# Mutating a minibinder against an Omnitrophota RNA-binding protein

An arginine on one of the target's helices offers a binder both a charged tip and a long stem, and the starting design packs tryptophan, leucine and phenylalanine against it. The target is an RNA-binding protein from unclassified Candidatus Omnitrophota, and the design is a helical minibinder of 91 residues. All structures and binding effects here are computed rather than measured, and they may be mistaken.

Target sequence: MPIIIDGWNLIRSGESDIDDIEEESIESAKKLISYLKTFQETHKDAITVVFDSSREYLDLNHDNNTALSVVPARNADEYIKKYVDEIPERQRRNLRVVSSDNDIYYYAKKSYAAPIKSEEFWHKLKFKPNRHNKLKP

Starting binder sequence: GLSEAEKKFFKELLEIFRDNEEFLKEQIGSDLYNWFMDIDWDRLFDKFDLSLDEAFEFLMNVLGFGSGDDEDMEYLMEFFEEKYREFKRRQ

The predicted pose of the binder on its target:
Amino acid sequence: MPIIIDGWNLIRSGESDIDDIEEESIESAKKLISYLKTFQETHKDAITVVFDSSREYLDLNHDNNTALSVVPARNADEYIKKYVDEIPERQRRNLRVVSSDNDIYYYAKKSYAAPIKSEEFWHKLKFKPNRHNKLKP
Amino acid sequence: GLSEAEKKFFKELLEIFRDNEEFLKEQIGSDLYNWFMDIDWDRLFDKFDLSLDEAFEFLMNVLGFGSGDDEDMEYLMEFFEEKYREFKRRQ
């Protein structure tokens, strides 16, 4: 299932492993991309990560492809909302939208996409769940 | 639309999801779990003419967010797939 991510929101969220001392630094973005590549070793999800940027590109030593696309956008909020809108409603339930920004989170929910708080997504990036139980039929 | 047997079967799958809430929230996260369980399935089946096959594939895609390498998640996914195969054989 495809995933679209509010990049700086994820980096600055409460569960982030990334220390973004220099706000919105290229180094912080590179760290996030490294986490996303590690996540994709066990998850076949296509990822688009959107960074709010006044520049048309970010030099991240990353070539975009069908599995992981890094997008600098002048307005990440508007880019993500448009991305959701361009998916036919029938198919939007297959899209995960990662942000703790309430405007983005609830826009995705109202649009029938699957919203995920950035803190919850960090939980997925950082560790595997503990094993516990057999299914109850 | 779906037959009454198909609707009943899918609701049984949703009950298994509900009975395993704590495990599933740990695997796929609370946000995705709650979103999935809040879906108005009757509306989706009617509005989009979804088949049972399409609904099952969507359920399996949601489970796939949990990780294919987790032994407990692989057991869960195979459990649902076998339930689906059993139902298809009866039809």

The arginine is target R93, and its binder partners are W35, L50 and F58. Each trial mutates the running best, which at first is the starting design.

## Trial 1: L to W at position 32

Following L to W at position 32, the complex shows impaired predicted binding. Binder L32, in helix 2, rests against target R96. The larger indole may not fit there, but the variant cannot be placed reliably, and leucine stays.

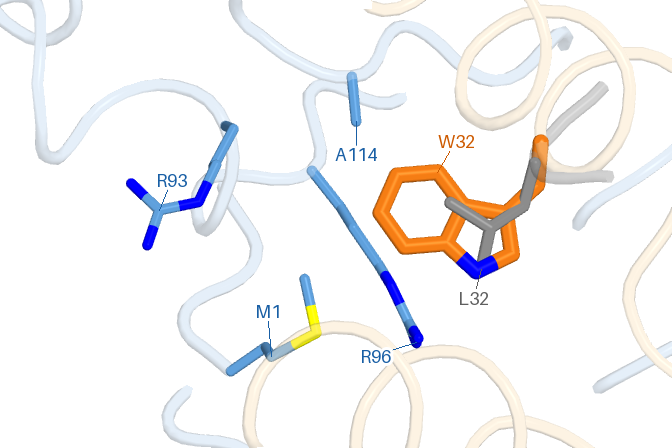
L to W at position 32, with the old side chain gray, the new one orange, and target M1, R93, R96 and A114 blue. Throughout, dashed lines are the polar contacts of just the one model drawn; only those that persist from model to model count as bonds in the text.

## Trial 2: L to A at position 32

Once L to A at position 32 is introduced, the modelled interaction weakens greatly. Alanine is probably too short to replace leucine against target R96, though its placement is uncertain. With larger and smaller residues both rejected, a close fit seems to matter.

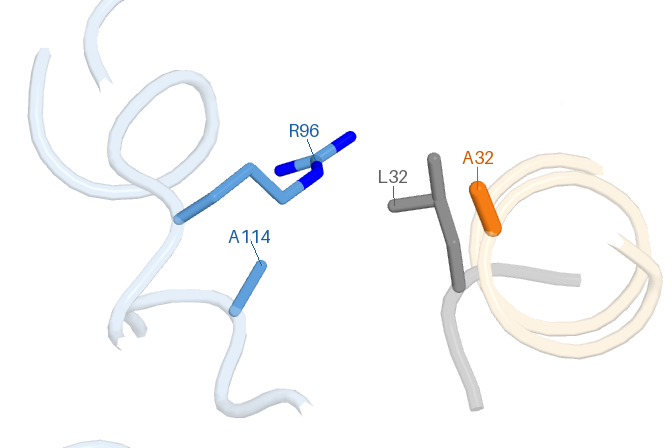
L to A at position 32, with target R96 and A114.

## Trial 3: V to E at position 62

With V to E at position 62, predicted binding gets much worse. Binder V62, in helix 4, only grazes target M1 and R96. Glutamate might seem a good partner for the arginine, yet no dependable complex emerges, perhaps because partly burying a charge is costly. Valine is retained.

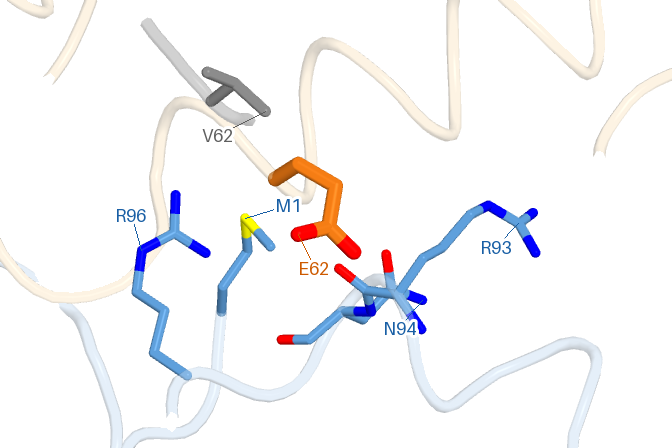
V to E at position 62, overlaid on the earlier pose, with target M1, R93, N94 and R96.

## Trial 4: N to Y at position 20

Following N to Y at position 20, computed binding is severely impaired. Binder N20, in helix 1, lies against target L135 and hydrogen-bonds to the backbone of target K136. Tyrosine's contacts are unresolved, but its long ring is unlikely to reproduce the small amide's geometry. Asparagine stays.

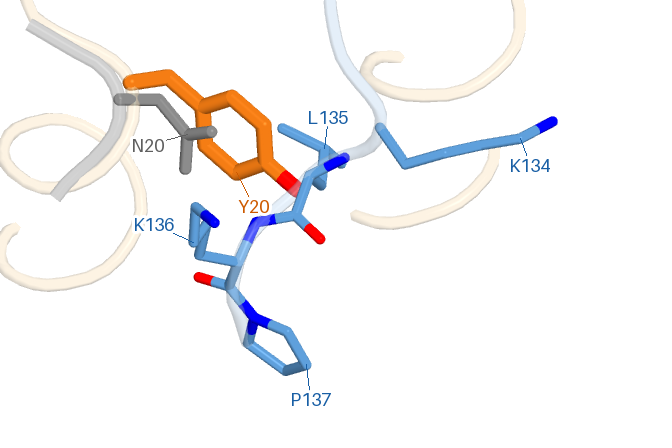
N to Y at position 20, overlaid on the earlier pose, with target K134, L135, K136 and P137.

## Trial 5: F to L at position 79

Once F to L at position 79 is made, the predicted interaction weakens sharply. Binder F79, in helix 5, meets target P137, and aromatic faces pair well with proline rings. Losing that pairing may be why the discarded variant has no well-defined binding mode.

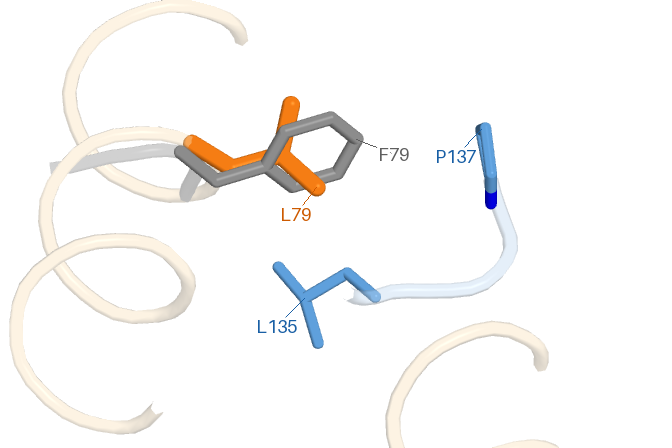
F to L at position 79, overlaid on the earlier pose, with target L135 and P137.

## Trial 6: L to F at position 13

When it comes to L to F at position 13, binding is expected to get far worse. Binder L13, in helix 1, makes no lasting target contact, and the variant's placement is unclear, so contacts do not explain the loss. The ring may crowd the binder's own helices. Leucine is kept.

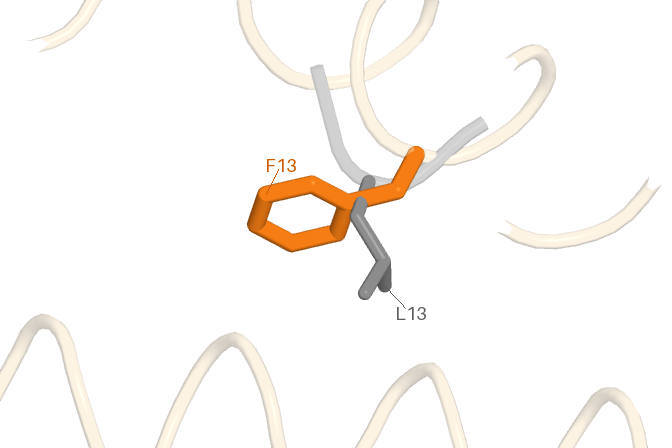
L to F at position 13, overlaid on the earlier pose, with no target residue close enough to draw.

## Trial 7: S to E at position 30

Following S to E at position 30, the complex shows greatly impaired predicted binding. Binder S30, in helix 2, hydrogen-bonds through its backbone to target E120. A glutamate could repel that acid or disturb the local backbone, but no trustworthy structure distinguishes these possibilities. Serine remains.

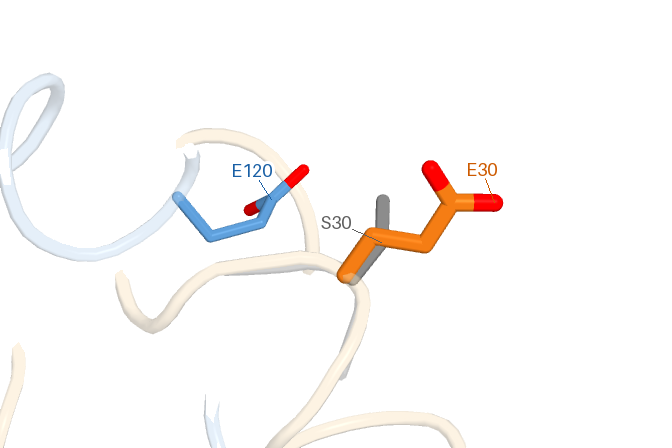
S to E at position 30, overlaid on the earlier pose, with target E120.

## Trial 8: L to K at position 32

Once L to K at position 32 is introduced, the computed interaction weakens severely. Lysine would bring positive charge to where leucine touches target R96, although its actual position is uncertain. Repulsion cannot explain the tryptophan and alanine results, so the broader inference is a preference for a medium-sized nonpolar residue. Leucine again stays.

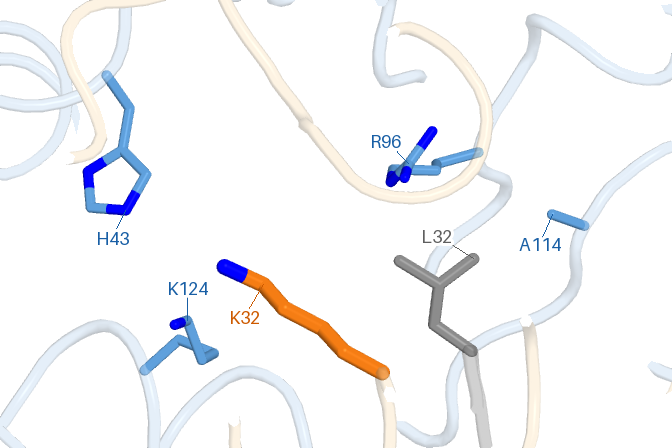
L to K at position 32, overlaid on the earlier pose, with target H43, R96, A114 and K124.

## Trial 9: F to N at position 79

With F to N at position 79, predicted binding gets worse. A small amide replaces the ring beside target P137, and the complex becomes poorly defined. Asparagine costs less than leucine does, so hydrophobicity alone does not explain the order. Both lack the aromatic ring, which is kept.

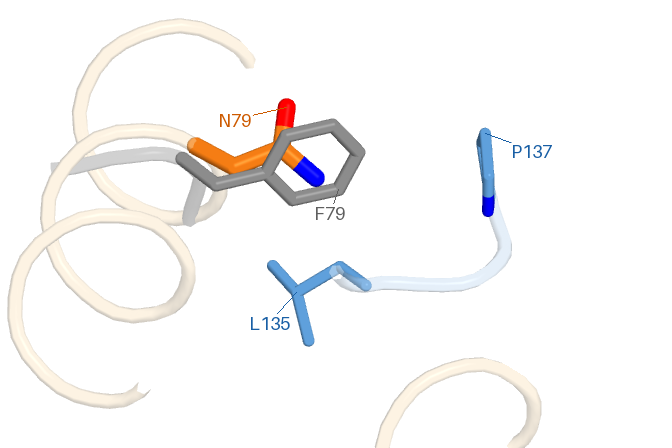
F to N at position 79, overlaid on the earlier pose, with target L135 and P137.

## Trial 10: S to V at position 30

Following S to V at position 30, modelled binding is impaired. The structure is too uncertain to show whether the backbone bond to target E120 survives. Since neutral valine also loses, though by less than glutamate, the retained serine may suit the local backbone by being small and polar.

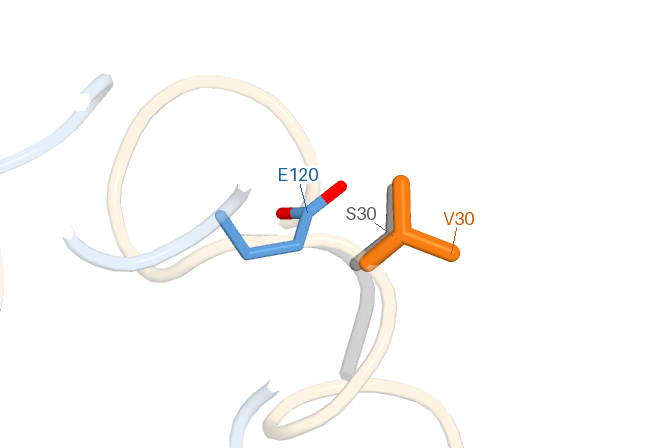
S to V at position 30, with target E120.

## Trial 11: Y to M at position 75

Once Y to M at position 75 is made, the predicted interaction weakens greatly. Binder Y75, in helix 5, leans on target L135. Flexible methionine may be a poor substitute for a broad, rigid ring, though its contacts cannot be assigned. The starting design remains the running best.

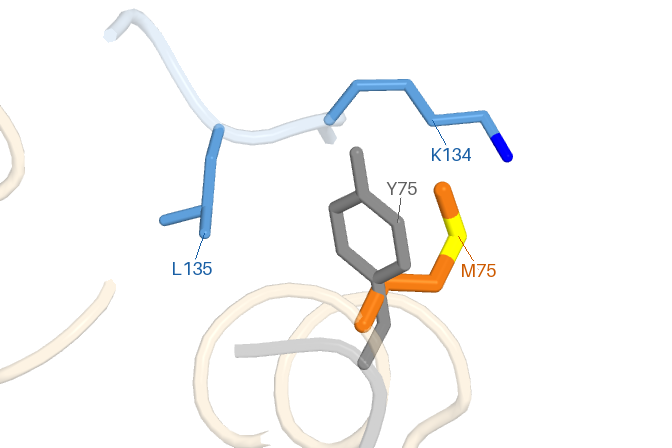
Y to M at position 75, overlaid on the earlier pose, with target K134 and L135.

## Trial 12: S to K at position 67

When it comes to S to K at position 67, predicted binding gets better. This binder loop residue only brushes target T42 and H43, both before and after, so its own contacts do not explain the gain. Elsewhere, binder F58 gains packing against target M1, while binder K47 loses its salt bridge to target E89. The interface may be settling a little differently. The mutation joins the running best.

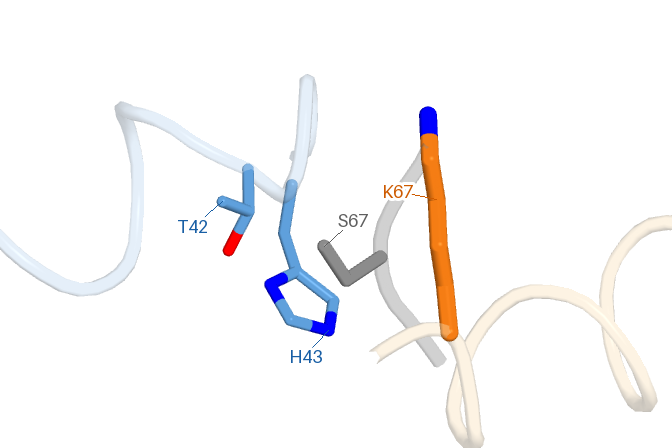
S to K at position 67, with target T42 and H43.

## Trial 13: G to H at position 68

Following G to H at position 68, the complex shows severely impaired computed binding. Glycine in this binder loop lightly touches target F127, whereas histidine packs against target T42. The new contact evidently does not ensure a gain, and this version of the loop may accommodate the side chain poorly. The running best is unchanged.

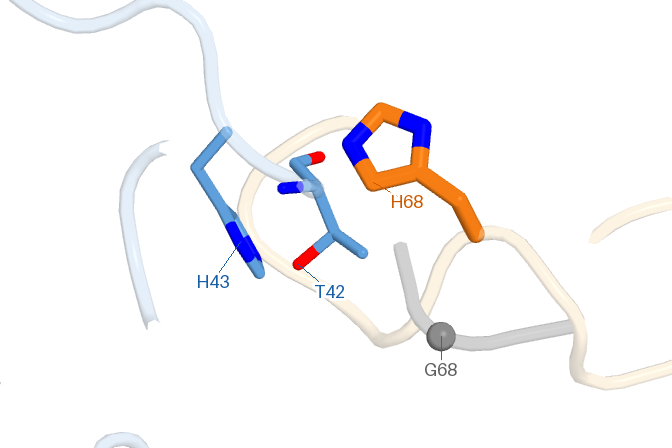
G to H at position 68, with the old binder overlaid on the new pose, beside target T42 and H43.

## Trial 14: I to L at position 28

Once I to L at position 28 is introduced, the modelled interaction weakens sharply. Binder I28, in helix 1, has no persistent target contact, and the variant docks unreliably, leaving the result unexplained by contacts. Moving a side-chain branch may upset packing within the binder. Isoleucine stays.

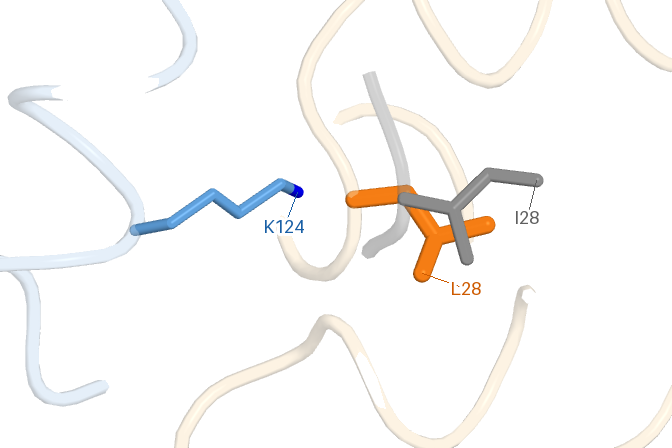
I to L at position 28, with target K124.

## Trial 15: F to K at position 58

With F to K at position 58, binding is predicted to get much worse. Binder F58, in helix 4, sits against target M1 and R93. Lysine removes the ring and would put positive charge near the arginine, either of which could explain the lack of a convincing complex. Phenylalanine is retained.

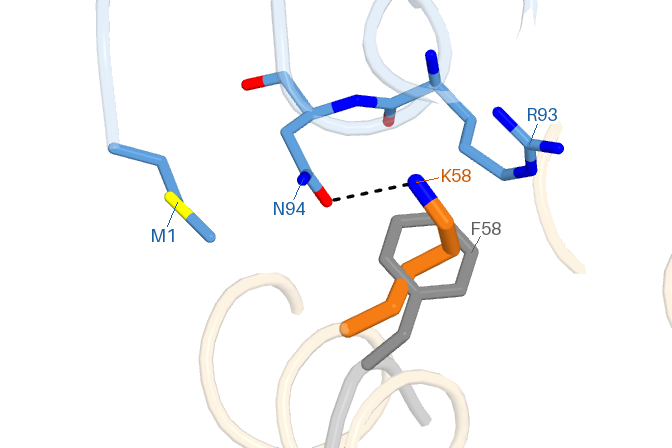
F to K at position 58, with target M1, R93 and N94.

## Trial 16: G to A at position 64

Following G to A at position 64, the complex shows improved predicted binding. Both residues, in binder helix 4, merely skim target H43. Elsewhere, binder D31 gains packing against target I116 and loses a backbone hydrogen bond to target E120. Alanine favors helices more than glycine does, so it may steady the neighboring binder F65, which rests in a largely hydrophobic target patch. A64 is carried forward with K67.

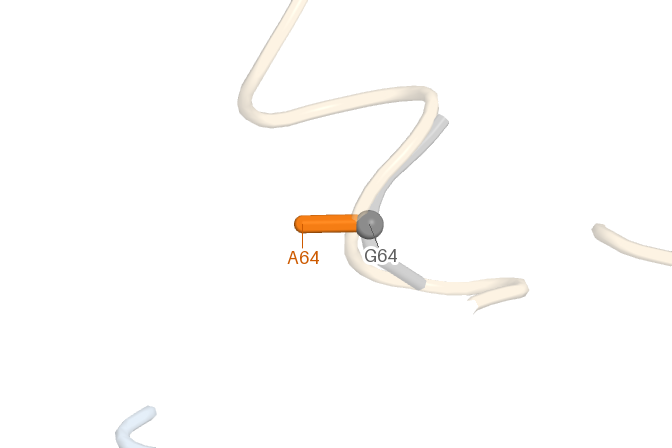
G to A at position 64, with no target residue close enough to draw.

## Trial 17: F to E at position 48

Once F to E at position 48 is made, the computed interaction weakens greatly. Binder F48, in helix 3, packs against target E89 and R90. Glutamate keeps the backbone hydrogen bond to R90 but gives up the packing and sets its negative charge near that of E89.

Other contacts shift too. Binder L44 replaces binder L50 against target R93, and binder R43 approaches that like-charged arginine. Binder D49 loses its backbone bond to target R90, and binder F58 loses its packing with target M1. Repulsion and the missing ring plausibly unsettle the whole patch, and the mutation is dropped.

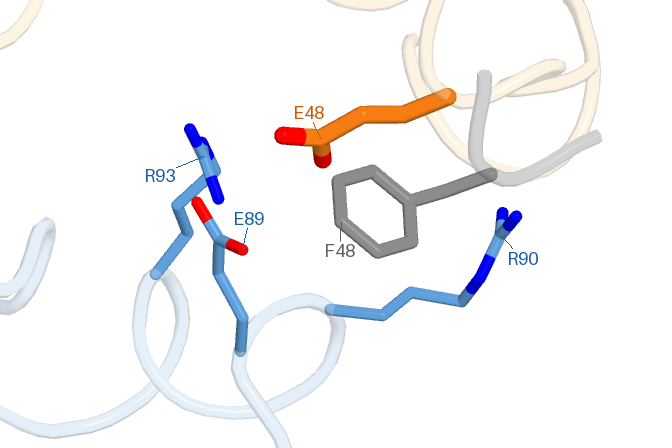
F to E at position 48, with target E89, R90 and R93.

## Trial 18: K to I at position 47

When it comes to K to I at position 47, predicted binding gets far worse. Binder K47, in helix 3, no longer has a steady target partner, and the variant cannot be positioned with confidence, so contacts offer no explanation. A nonpolar, beta-branched residue may suit this helix poorly. Lysine stays.

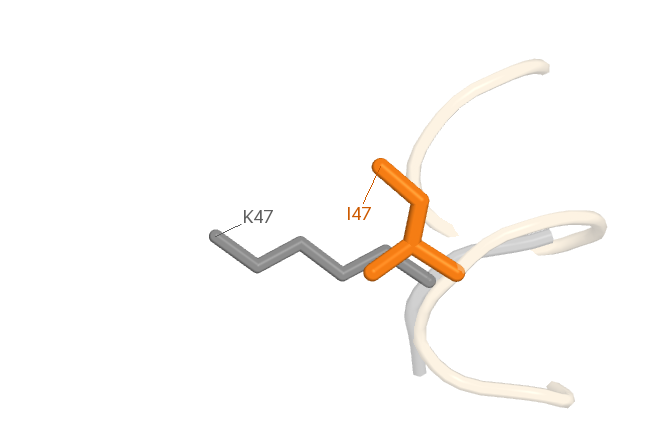
K to I at position 47, overlaid on the earlier pose, with no target residue close enough to draw.

## Trial 19: G to H at position 68

Following G to H at position 68, now in a binder carrying A64, the complex shows improved predicted binding. The loop glycine has no stable target contact here, histidine just grazes target T42, and binder V62 loses its packing against target M1. These changes do not account for the gain. The background differs from that of trial 13 only at position 64, suggesting that alanine alters how the loop accepts histidine. The mutation is kept.

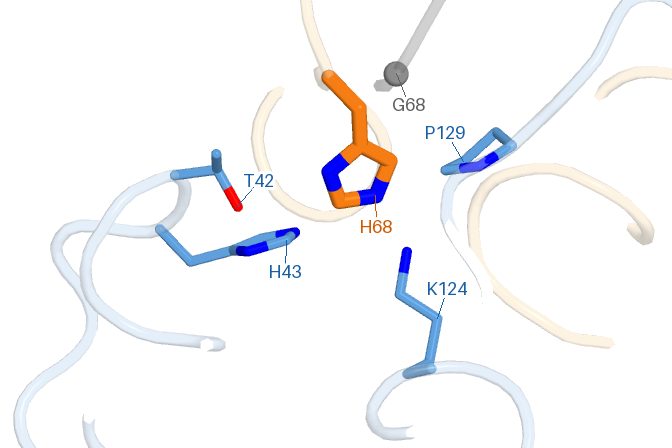
G to H at position 68, with target T42, H43, K124 and P129.

## The design with A64, K67 and H68

The best design overall combines S to K at position 67, G to A at position 64 and G to H at position 68. Its predicted binding is far better than that of the start, and its interface is modelled with confidence.

Final binder sequence: GLSEAEKKFFKELLEIFRDNEEFLKEQIGSDLYNWFMDIDWDRLFDKFDLSLDEAFEFLMNVLAFGKHDDEDMEYLMEFFEEKYREFKRRQ

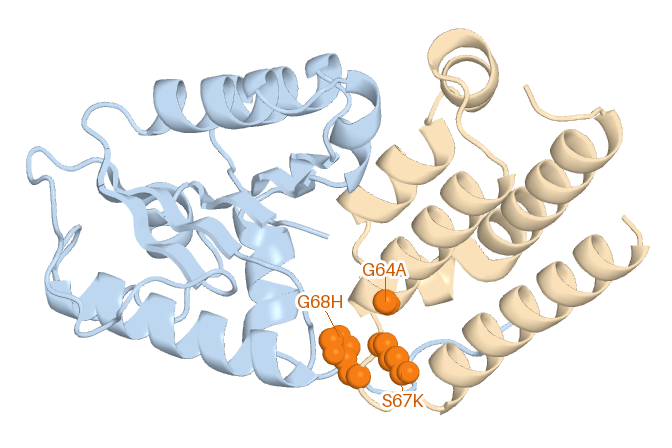
The whole final complex, with the target pale blue, the binder pale orange, and the changed side chains at positions 64, 67 and 68 as orange spheres.

## What this target wants from a binder

The predictions favor aromatic and nonpolar side chains against the target's long charged residues: binder F48 on target E89 and R90, and binder W35, L50 and F58 around target R93. Binder F65 covers target F39, I116, F121 and K124, while binder F23, D72 and L76 meet target L135. Polar groups complete the interface, with hydrogen bonds from binder N20 to the target K136 backbone and from binder D31 to target Y105, and salt bridges from binder R43 and E54 to target E89 and R90, respectively. Of these binder positions, only 20, 48 and 58 are tested by mutation.

The predictions also favor keeping a small polar serine at binder position 30, a medium-sized leucine at 32, and rings at 75 and 79. They disfavor the charged replacements tried at 30, 32, 48, 58 and 62, and warn against assuming that L13, I28 or K47 is free to change for lack of target contact. The predicted gains come from helix 4 and the loop around binder F65, where residues touch the target only lightly: helix-forming alanine at 64, lysine at 67, and histidine at 68 once that alanine is in place.